# A minibinder on the strand edge of a GGDEF domain

The binder covers an exposed β-strand, the hydrophobic surface beside it and the C-terminal stretch of its target, a GGDEF domain-containing protein from Anaerostipes. All structures and binding effects described here are computed estimates that await experimental confirmation.

Target sequence: MSEYDRIIIGEQYQKIAEINKELNQQVIRDRLTGLFNRSYLETSLKEQFQTVQEKLGNIACMMIDIDYFKQYNDRFGHISGDQCLRTFAGFLEKEVQNRSGSLIRYGGEEFLVFLFGQGAEEAEETV

Starting binder, 91 residues: MDPYIILNVKKNTVPTAEEVLDFLLRLFPDRVRRIYIVLSNMSEEEREEIAERIREFLRRRGYEVNVSLVRVYSPGGEKDILIIRLRRLPQ

Backbone model:
């Protein structure tokens, strides 16, 4: 095998790895908000919880939805509703900033927030 | 690891809340000890109905369940919270 052949093979493996990473992001991310989608919950997060349970400490899961979102869409249209979802997702990202956790858009207007360790304990206190 | 669950629930999201609970309880069957249900936009009768529905949902899945309703006062107003303490019964 020549040095040229090794370089080409190395470049193809790198390209394949980049493509696989991009495809995985498309499968686990909500395209509107950039948050994780429901598939992430049912696949990757489940495996993560089963694999590293003792290292995570306490875990909190919060389900949150946008009040009156259907009525908002009916009145102002889906383009405005999409912007509302992006804004709400941004608010959630800001609220969990500097904490260990995951944000998931579970449904059209429903979001899950997972917090781990100290973040989970702080969330319980604010309930 | 002692996971717990906080759900904001309205009349129309009860089925979604049950789906999330079913998933999480299958993932952590013996470790979830507390569930907090934050209730909004409901009458007292609706809150009692939801409490009983969730209690029966959990009992059918093999849990011993204690439910308390707590009213919390905050700058955003009053909130009603179901505090659910549960333990998996031996099979």
């Amino acid at each position: 095998m020549s040095e040229y052949d090794r370089i080409i093979i190395g470049e193809q493996y790198q390209k394949i790895a980049e493509i696989n990473k991009e495809l995985n992001q498309q499968v686990i991310r909500d395209r509107l908000t950039g948050l994780f989608n429901r598939s992430y919950l049912e696949t990757s997060l489940k495996e993560q919880f089963q694999t590293v349970q003792e290292k995570l400490g306490n875990i909190a899961c919060m389900m949150i939805d946008i009040d009156y979102f259907k009525q908002y869409n009916d009145r102002f249209g889906h383009i405005s509703g999409d912007q509302c979802l992006r804004t709400f997702a941004g608010f959630l990202e800001k609220e969990v900033q500097n904490r260990s956790g995951s944000l998931i858009r579970y449904g059209g207007e429903e979001f899950l927030v997972f917090l781990f360790g100290q973040g989970a304990e702080e969330a319980e206190e604010t309930v | 690891m002692d996971p717990y669950i906080i759900l904001n629930v309205k009349k129309n999201t009860v089925p979604t809340a049950e789906e999330v609970l079913d998933f999480l309880l299958r993932l952590f069957p013996d470790r979830v000890r507390r569930i907090y249900i934050v209730l909004s936009n409901m009458s007292e009768e609706e809150r009692e109905e939801i409490a009983e529905r969730i209690r029966e949902f959990l009992r059918r899945r093999g849990y011993e369940v204690n439910v308390s309703l707590v009213r919390v006062y905050s700058p955003g107003g009053e909130k009603d919270i179901l505090i659910i303490r549960l333990r998996r019964l031996p099979q």

The binder's first strand pairs with target I59, C61 and M63, while its first helix lies across target M63, Y106 and L112 and reaches toward F49. Target R38, D65 and E124 supply charges around the rim. Each mutant is built on, and compared with, the best design so far, called the reference. All changes are in the binder.

## The paired strand and its acidic flanks

The first mutant combines N8Y and N12R, and its predicted affinity is higher. Binder N8 only hydrogen-bonds to the backbone of target M63, whereas Y8 pairs with both C61 and M63 and rests against M62 and V127. At the start of the helix, N12 grazes target E109, but the longer, cationic R12 forms salt bridges with D65 and D67. The pose also shifts, so neither change can take sole credit. Both enter the reference.

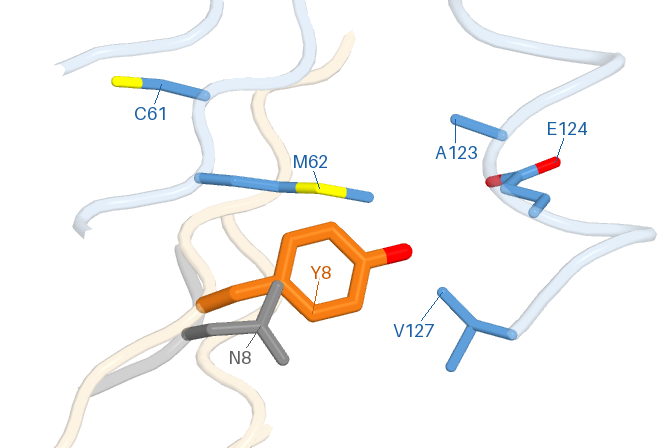
N8Y near target C61, M62 and V127, with the old binder laid onto the new pose, the old side chain gray, the new one orange and target residues blue. The close-ups each come from a single predicted structure, whose polar contacts are dashed; the text goes by what most predictions agree on, which may be fewer bonds.

With Y8M, T16E and K79M, predicted affinity is lower. In the reference, binder Y8 and K79 both touch target V127, and T16 sits against M63 and Y106 while hydrogen-bonding to E110. A glutamate there could repel E110, but the mutant has no reliable pose in which to check this.

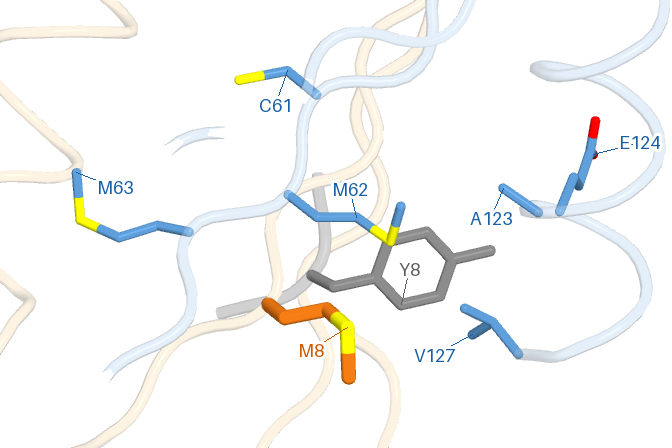
Y8M with target C61, M62, M63 and V127.

Y4K, made alone, has a positive predicted effect. Binder Y4 hydrogen-bonds to target E124; K4 forms a salt bridge with it and keeps the backbone bonds to N58 and I59. Pairing with target G57 lapses, as does the contact between binder P3 and G57, so the gain plausibly comes from placing a positive charge beside an acidic stretch. K4 is carried forward.

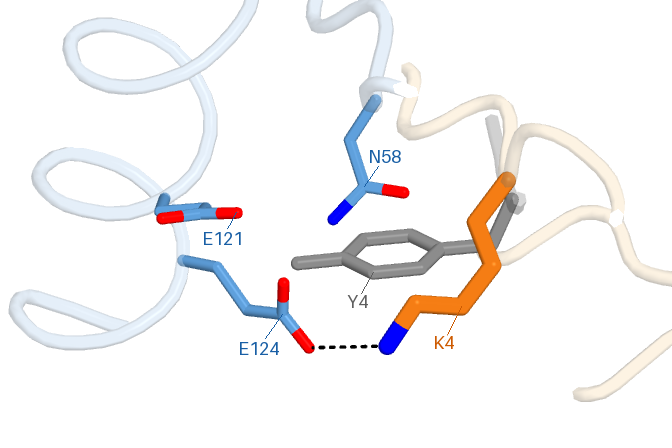
Y4K with target N58, E121 and E124.

Predicted affinity is far lower for Y8T, E19L and K79Q together. Threonine lacks the reach of the binder's Y8 ring, leucine cannot reproduce E19's salt bridge to target R38 or its hydrogen bond to Y106, and glutamine removes the charge of K79, which lies by target T126 and V127. No dependable pose emerges to show which matters most.

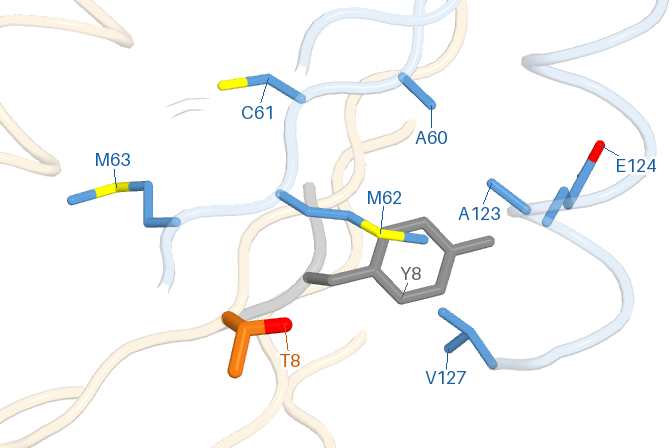
Y8T with target C61, M62, M63 and V127.

## The helix face and outlying loops

T13H with P75R leaves predicted affinity about the same. Binder H13 touches target M63, as T13 does, and adds a hydrogen bond to its backbone. R75 reaches target V127, where P75 has no lasting contact, while binder V20 loses target L112. The exchange brings no net benefit, and the reference stands.

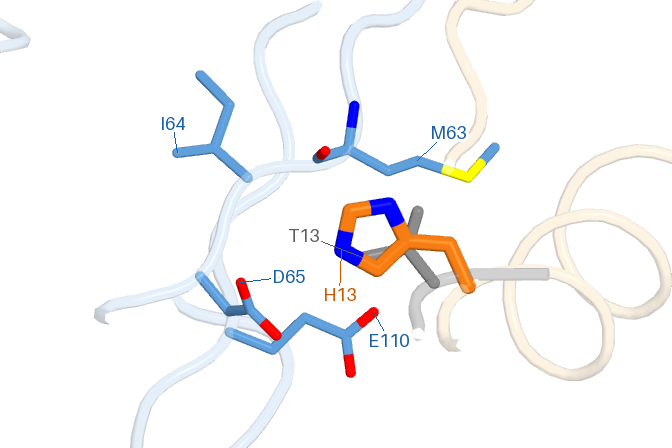
T13H with target M63, I64, D65 and E110.

The predicted effect of Y8M, V20I and L24W is negative. Binder M8 keeps the backbone pairing with target M63 but trades C61, M62 and V127 for I64. V20 nestles among target C61, M63, L112 and F114, whereas I20 touches only Y106 and L112. W24 extends beyond leucine's contact with target F49 to I59, C61 and F114. The strand pairing slides as well, suggesting that extra bulk on the helix may displace the binder more than it fills space.

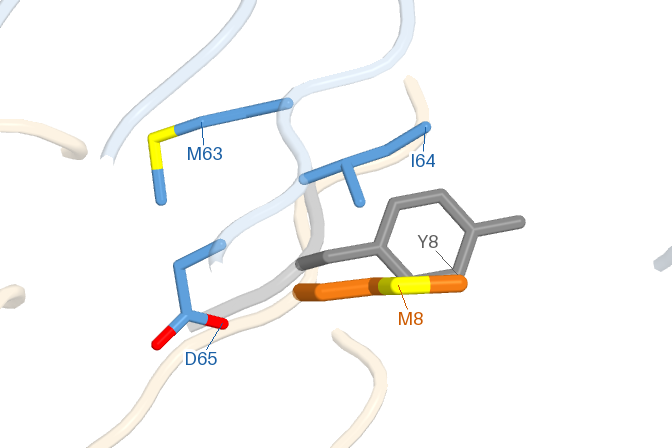
Y8M near target M63, I64 and D65, with the old binder laid onto the new pose.

P3S and E19R also give a lower predicted affinity. Binder S3 gains a hydrogen bond to the backbone of target G57, which proline only brushes. R19, however, loses the glutamate's links to target R38 and Y106 and puts a positive charge next to R38. This charge reversal is the likelier cause, although it is not tested alone.

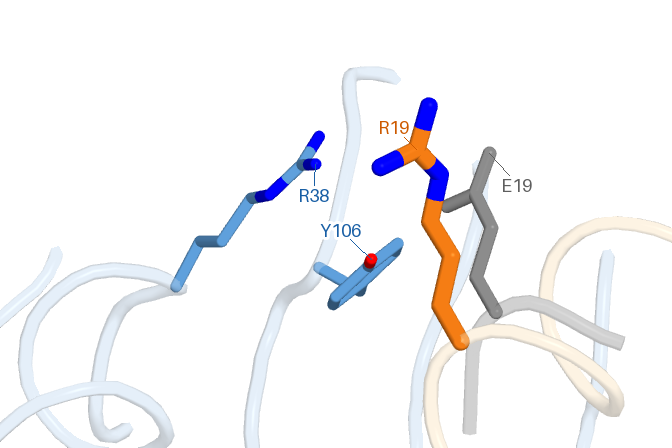
E19R with target R38 and Y106.

For N41R, predicted affinity is essentially unchanged. Neither residue in this binder loop holds a contact with the target, so the added charge has no evident partner. It is not retained.

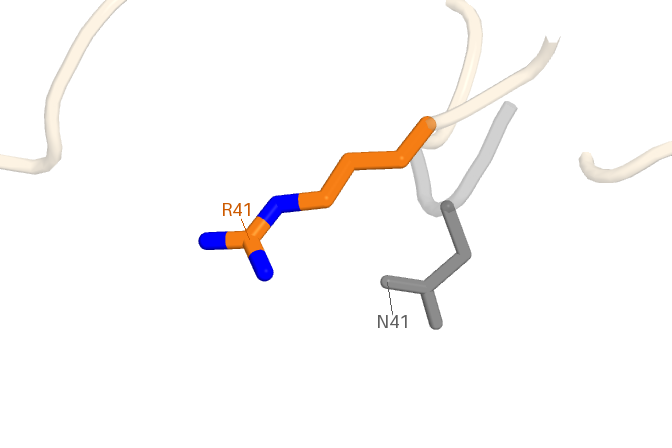
N41R, with no target residue close enough to be drawn.

## The binder's N-terminus and the target loop beside it

P3L, I6T and S40R together raise predicted affinity. Binder L3 lies along target L56, G57, N58 and I59, a surface that proline scarcely reaches. T6 preserves the pairing with target I59 and C61 and the contact with A60, but hydrogen-bonds to E124, against which isoleucine merely rests. Binder K4 regains its pairing with target G57 while leaving N58, and binder R31 bonds to the backbone of L56. Position 40 stays clear of the target, so the better-matched side chains at 3 and 6 are the probable contributors. All three changes join the reference.

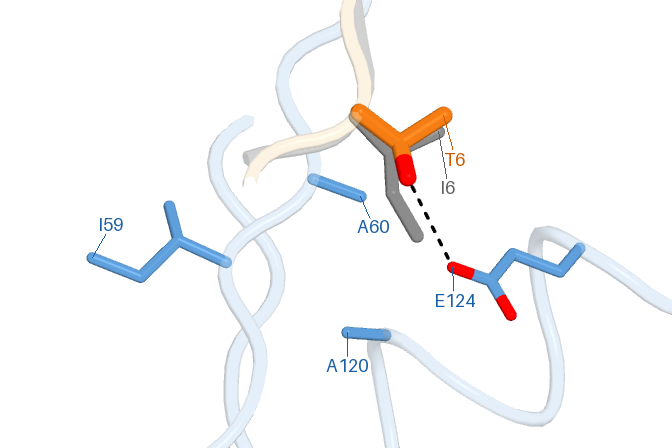
I6T with target I59, A60, A120 and E124.

F28L paired with K79L has a negative predicted effect. Binder F28 spans target F49 and Q53, but the smaller leucine keeps only Q53. L79 still touches target V127, without the lysine's hydrogen bond to its backbone. Binder V20 and L24 also lose target C61 and I59, respectively, consistent with a looser hydrophobic face.

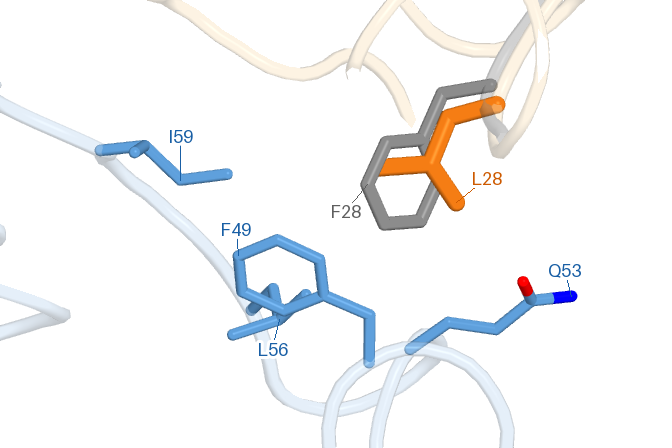
F28L with target F49, Q53, L56 and I59.

## Around target M63 and D65

Predicted affinity falls with Y8F and R12I. Binder F8 preserves tyrosine's backbone pairing and its contacts with target M62 and V127, and adds A123. I12, in contrast, forfeits the salt bridges to target D65 and D67 and hardly reaches D65. The lost charge pairing is the more evident explanation, though the missing tyrosine hydroxyl may contribute.

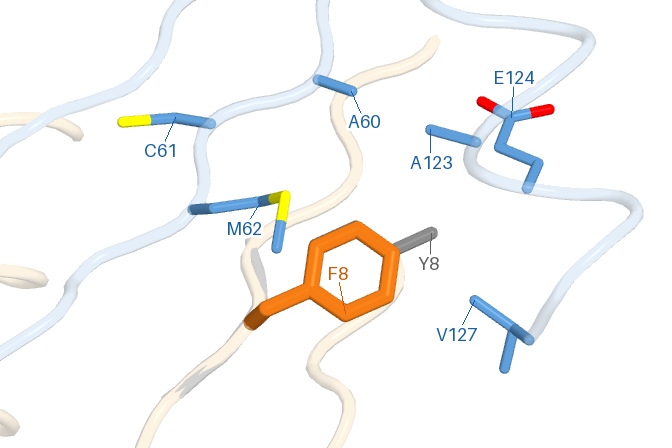
Y8F with target C61, M62, A123 and V127.

P75R on its own is neutral for predicted affinity. Here neither proline nor arginine engages the target consistently, and the reference keeps P75.

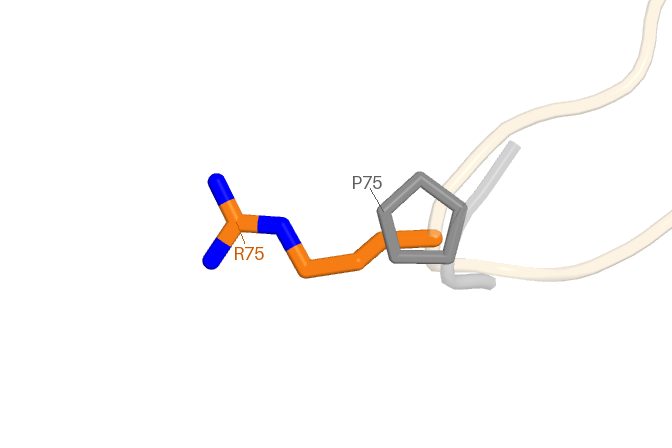
P75R, with no target residue close enough to be drawn.

L7G and V9L have a strongly negative predicted effect. Binder L7 leans on target M63, and glycine gives up that contact, only skimming C61. L9, like V9, makes marginal contact with M63. Farther along the strand, binder L3 comes away from target L56, N58 and I59. Glycine favors β-structure poorly, so it may loosen the strand as well as remove a hydrophobic contact.

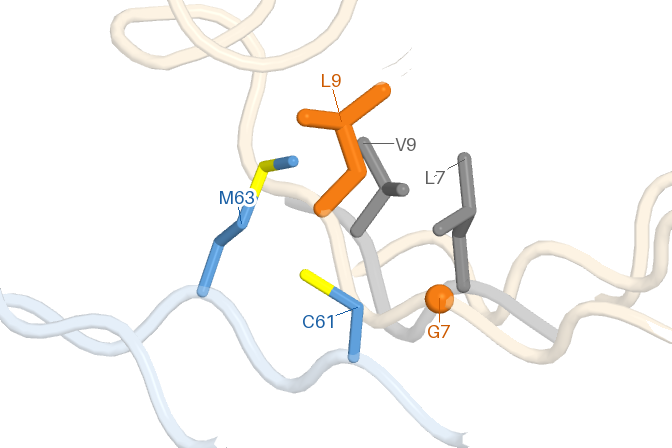
L7G and V9L with target C61 and M63.

The combination of V9M, V70G and P75R gives a higher predicted affinity. The long, flexible side chain of binder M9 settles on target M63, which valine barely reaches. G70 comes just within reach of target E124 to T126, where V70 has no regular contact, and R75 remains unengaged. Binder T6 and Y36 gain contacts with target A120, while Y8 leaves V127 and L24 leaves I59. Since P75R alone is neutral, the changes at 9 and 70 are the likelier sources of the gain. All three are kept.

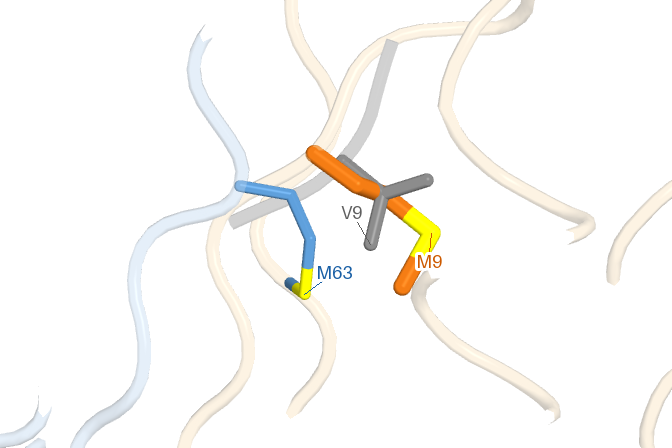
V9M with target M63.

## The polar rim and the target's C-terminal stretch

With M9Y, E19D and R31L, predicted affinity is much lower, and the pose is too uncertain to interpret. Tyrosine puts a rigid ring where binder M9 meets target M63. Aspartate keeps the charge of binder E19 but has less reach toward target R38 and Y106. Leucine cannot supply the side-chain hydrogen bonds that suit binder R31 to the backbone of target Q53 and L56. Any of these could contribute.

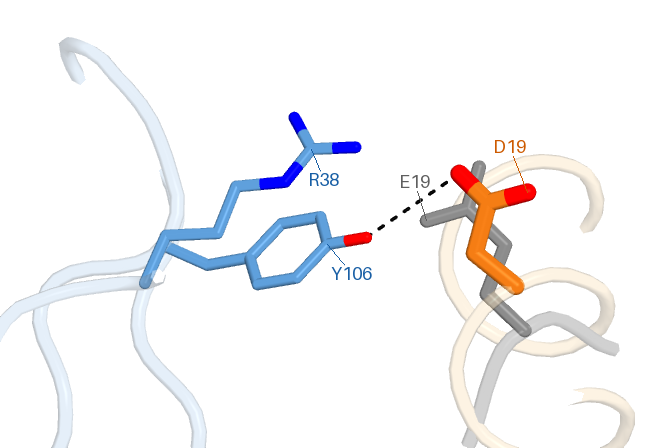
E19D with target R38 and Y106.

For T13H, G76S and I81A, the predicted effect is positive. Binder H13 keeps threonine's contact with target M63 and adds a hydrogen bond to D65. Position 76 stays off the target, and A81 gives up a glancing contact with A123. Elsewhere, binder Y73 gains backbone pairing with target E121 and E122, and K4 bonds to the backbone of E121, while T6 loses A60 and V20 loses L112. T13H brings no gain in its earlier setting, so the benefit may depend on this rearrangement, perhaps eased by the smaller residue at 81. The three changes are kept.

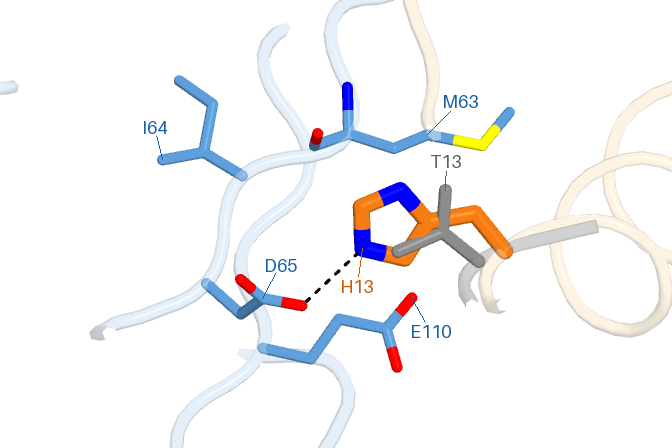
T13H with target M63, I64, D65 and E110.

## The interface as a whole

This last mutant is the best design overall, with a confidently modelled interface and a predicted affinity far higher than that of the starting binder.

Final binder: MDLKITLYMKKRHVPTAEEVLDFLLRLFPDRVRRIYIVLRNMSEEEREEIAERIREFLRRRGYEVNVSLGRVYSRSGEKDALIIRLRRLPQ

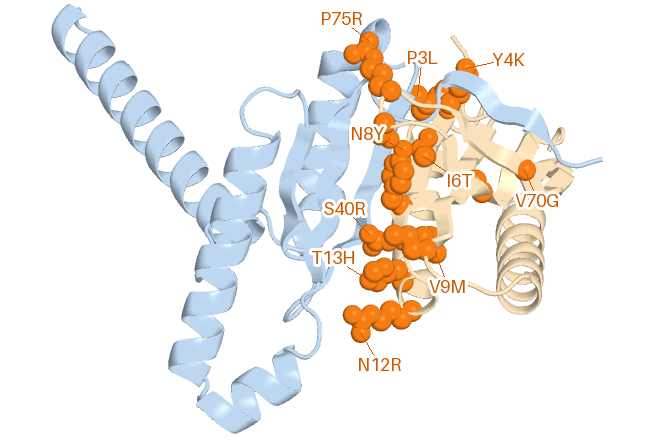
The whole final complex, with the target pale blue, the binder pale orange and side chains that differ from the start shown as orange spheres.

The predictions favor a binder that pairs its backbone with target G57 to M63, using positions 4, 6 and 8, and pairs another strand, around positions 69 to 73, with target E121 to T126. Along the first strand they favor leucine at 3, a small polar residue at 6, tyrosine at 8, and leucine and methionine at 7 and 9 to cover target M63. Binder V20, F23, L24, L27 and F28 provide the hydrophobic face over target C61, F114 and F49. Most changes come in groups, so these individual preferences are inferences.

At the rim, the predictions favor charge matched to a nearby partner: lysine at binder position 4 by the acidic C-terminal stretch, arginine at 12 by target D65 and D67, and glutamate at 19 by target R38. Binder T16 and R31 supply hydrogen bonds to target E110 and the L56 backbone. Designs fare worse in the predictions when they include glycine at 7, added bulk at 20 and 24, a smaller side chain at 28, or any tested replacement of Y8, R12, E19 or K79. Arginine added alone to a loop that misses the target brings no predicted gain.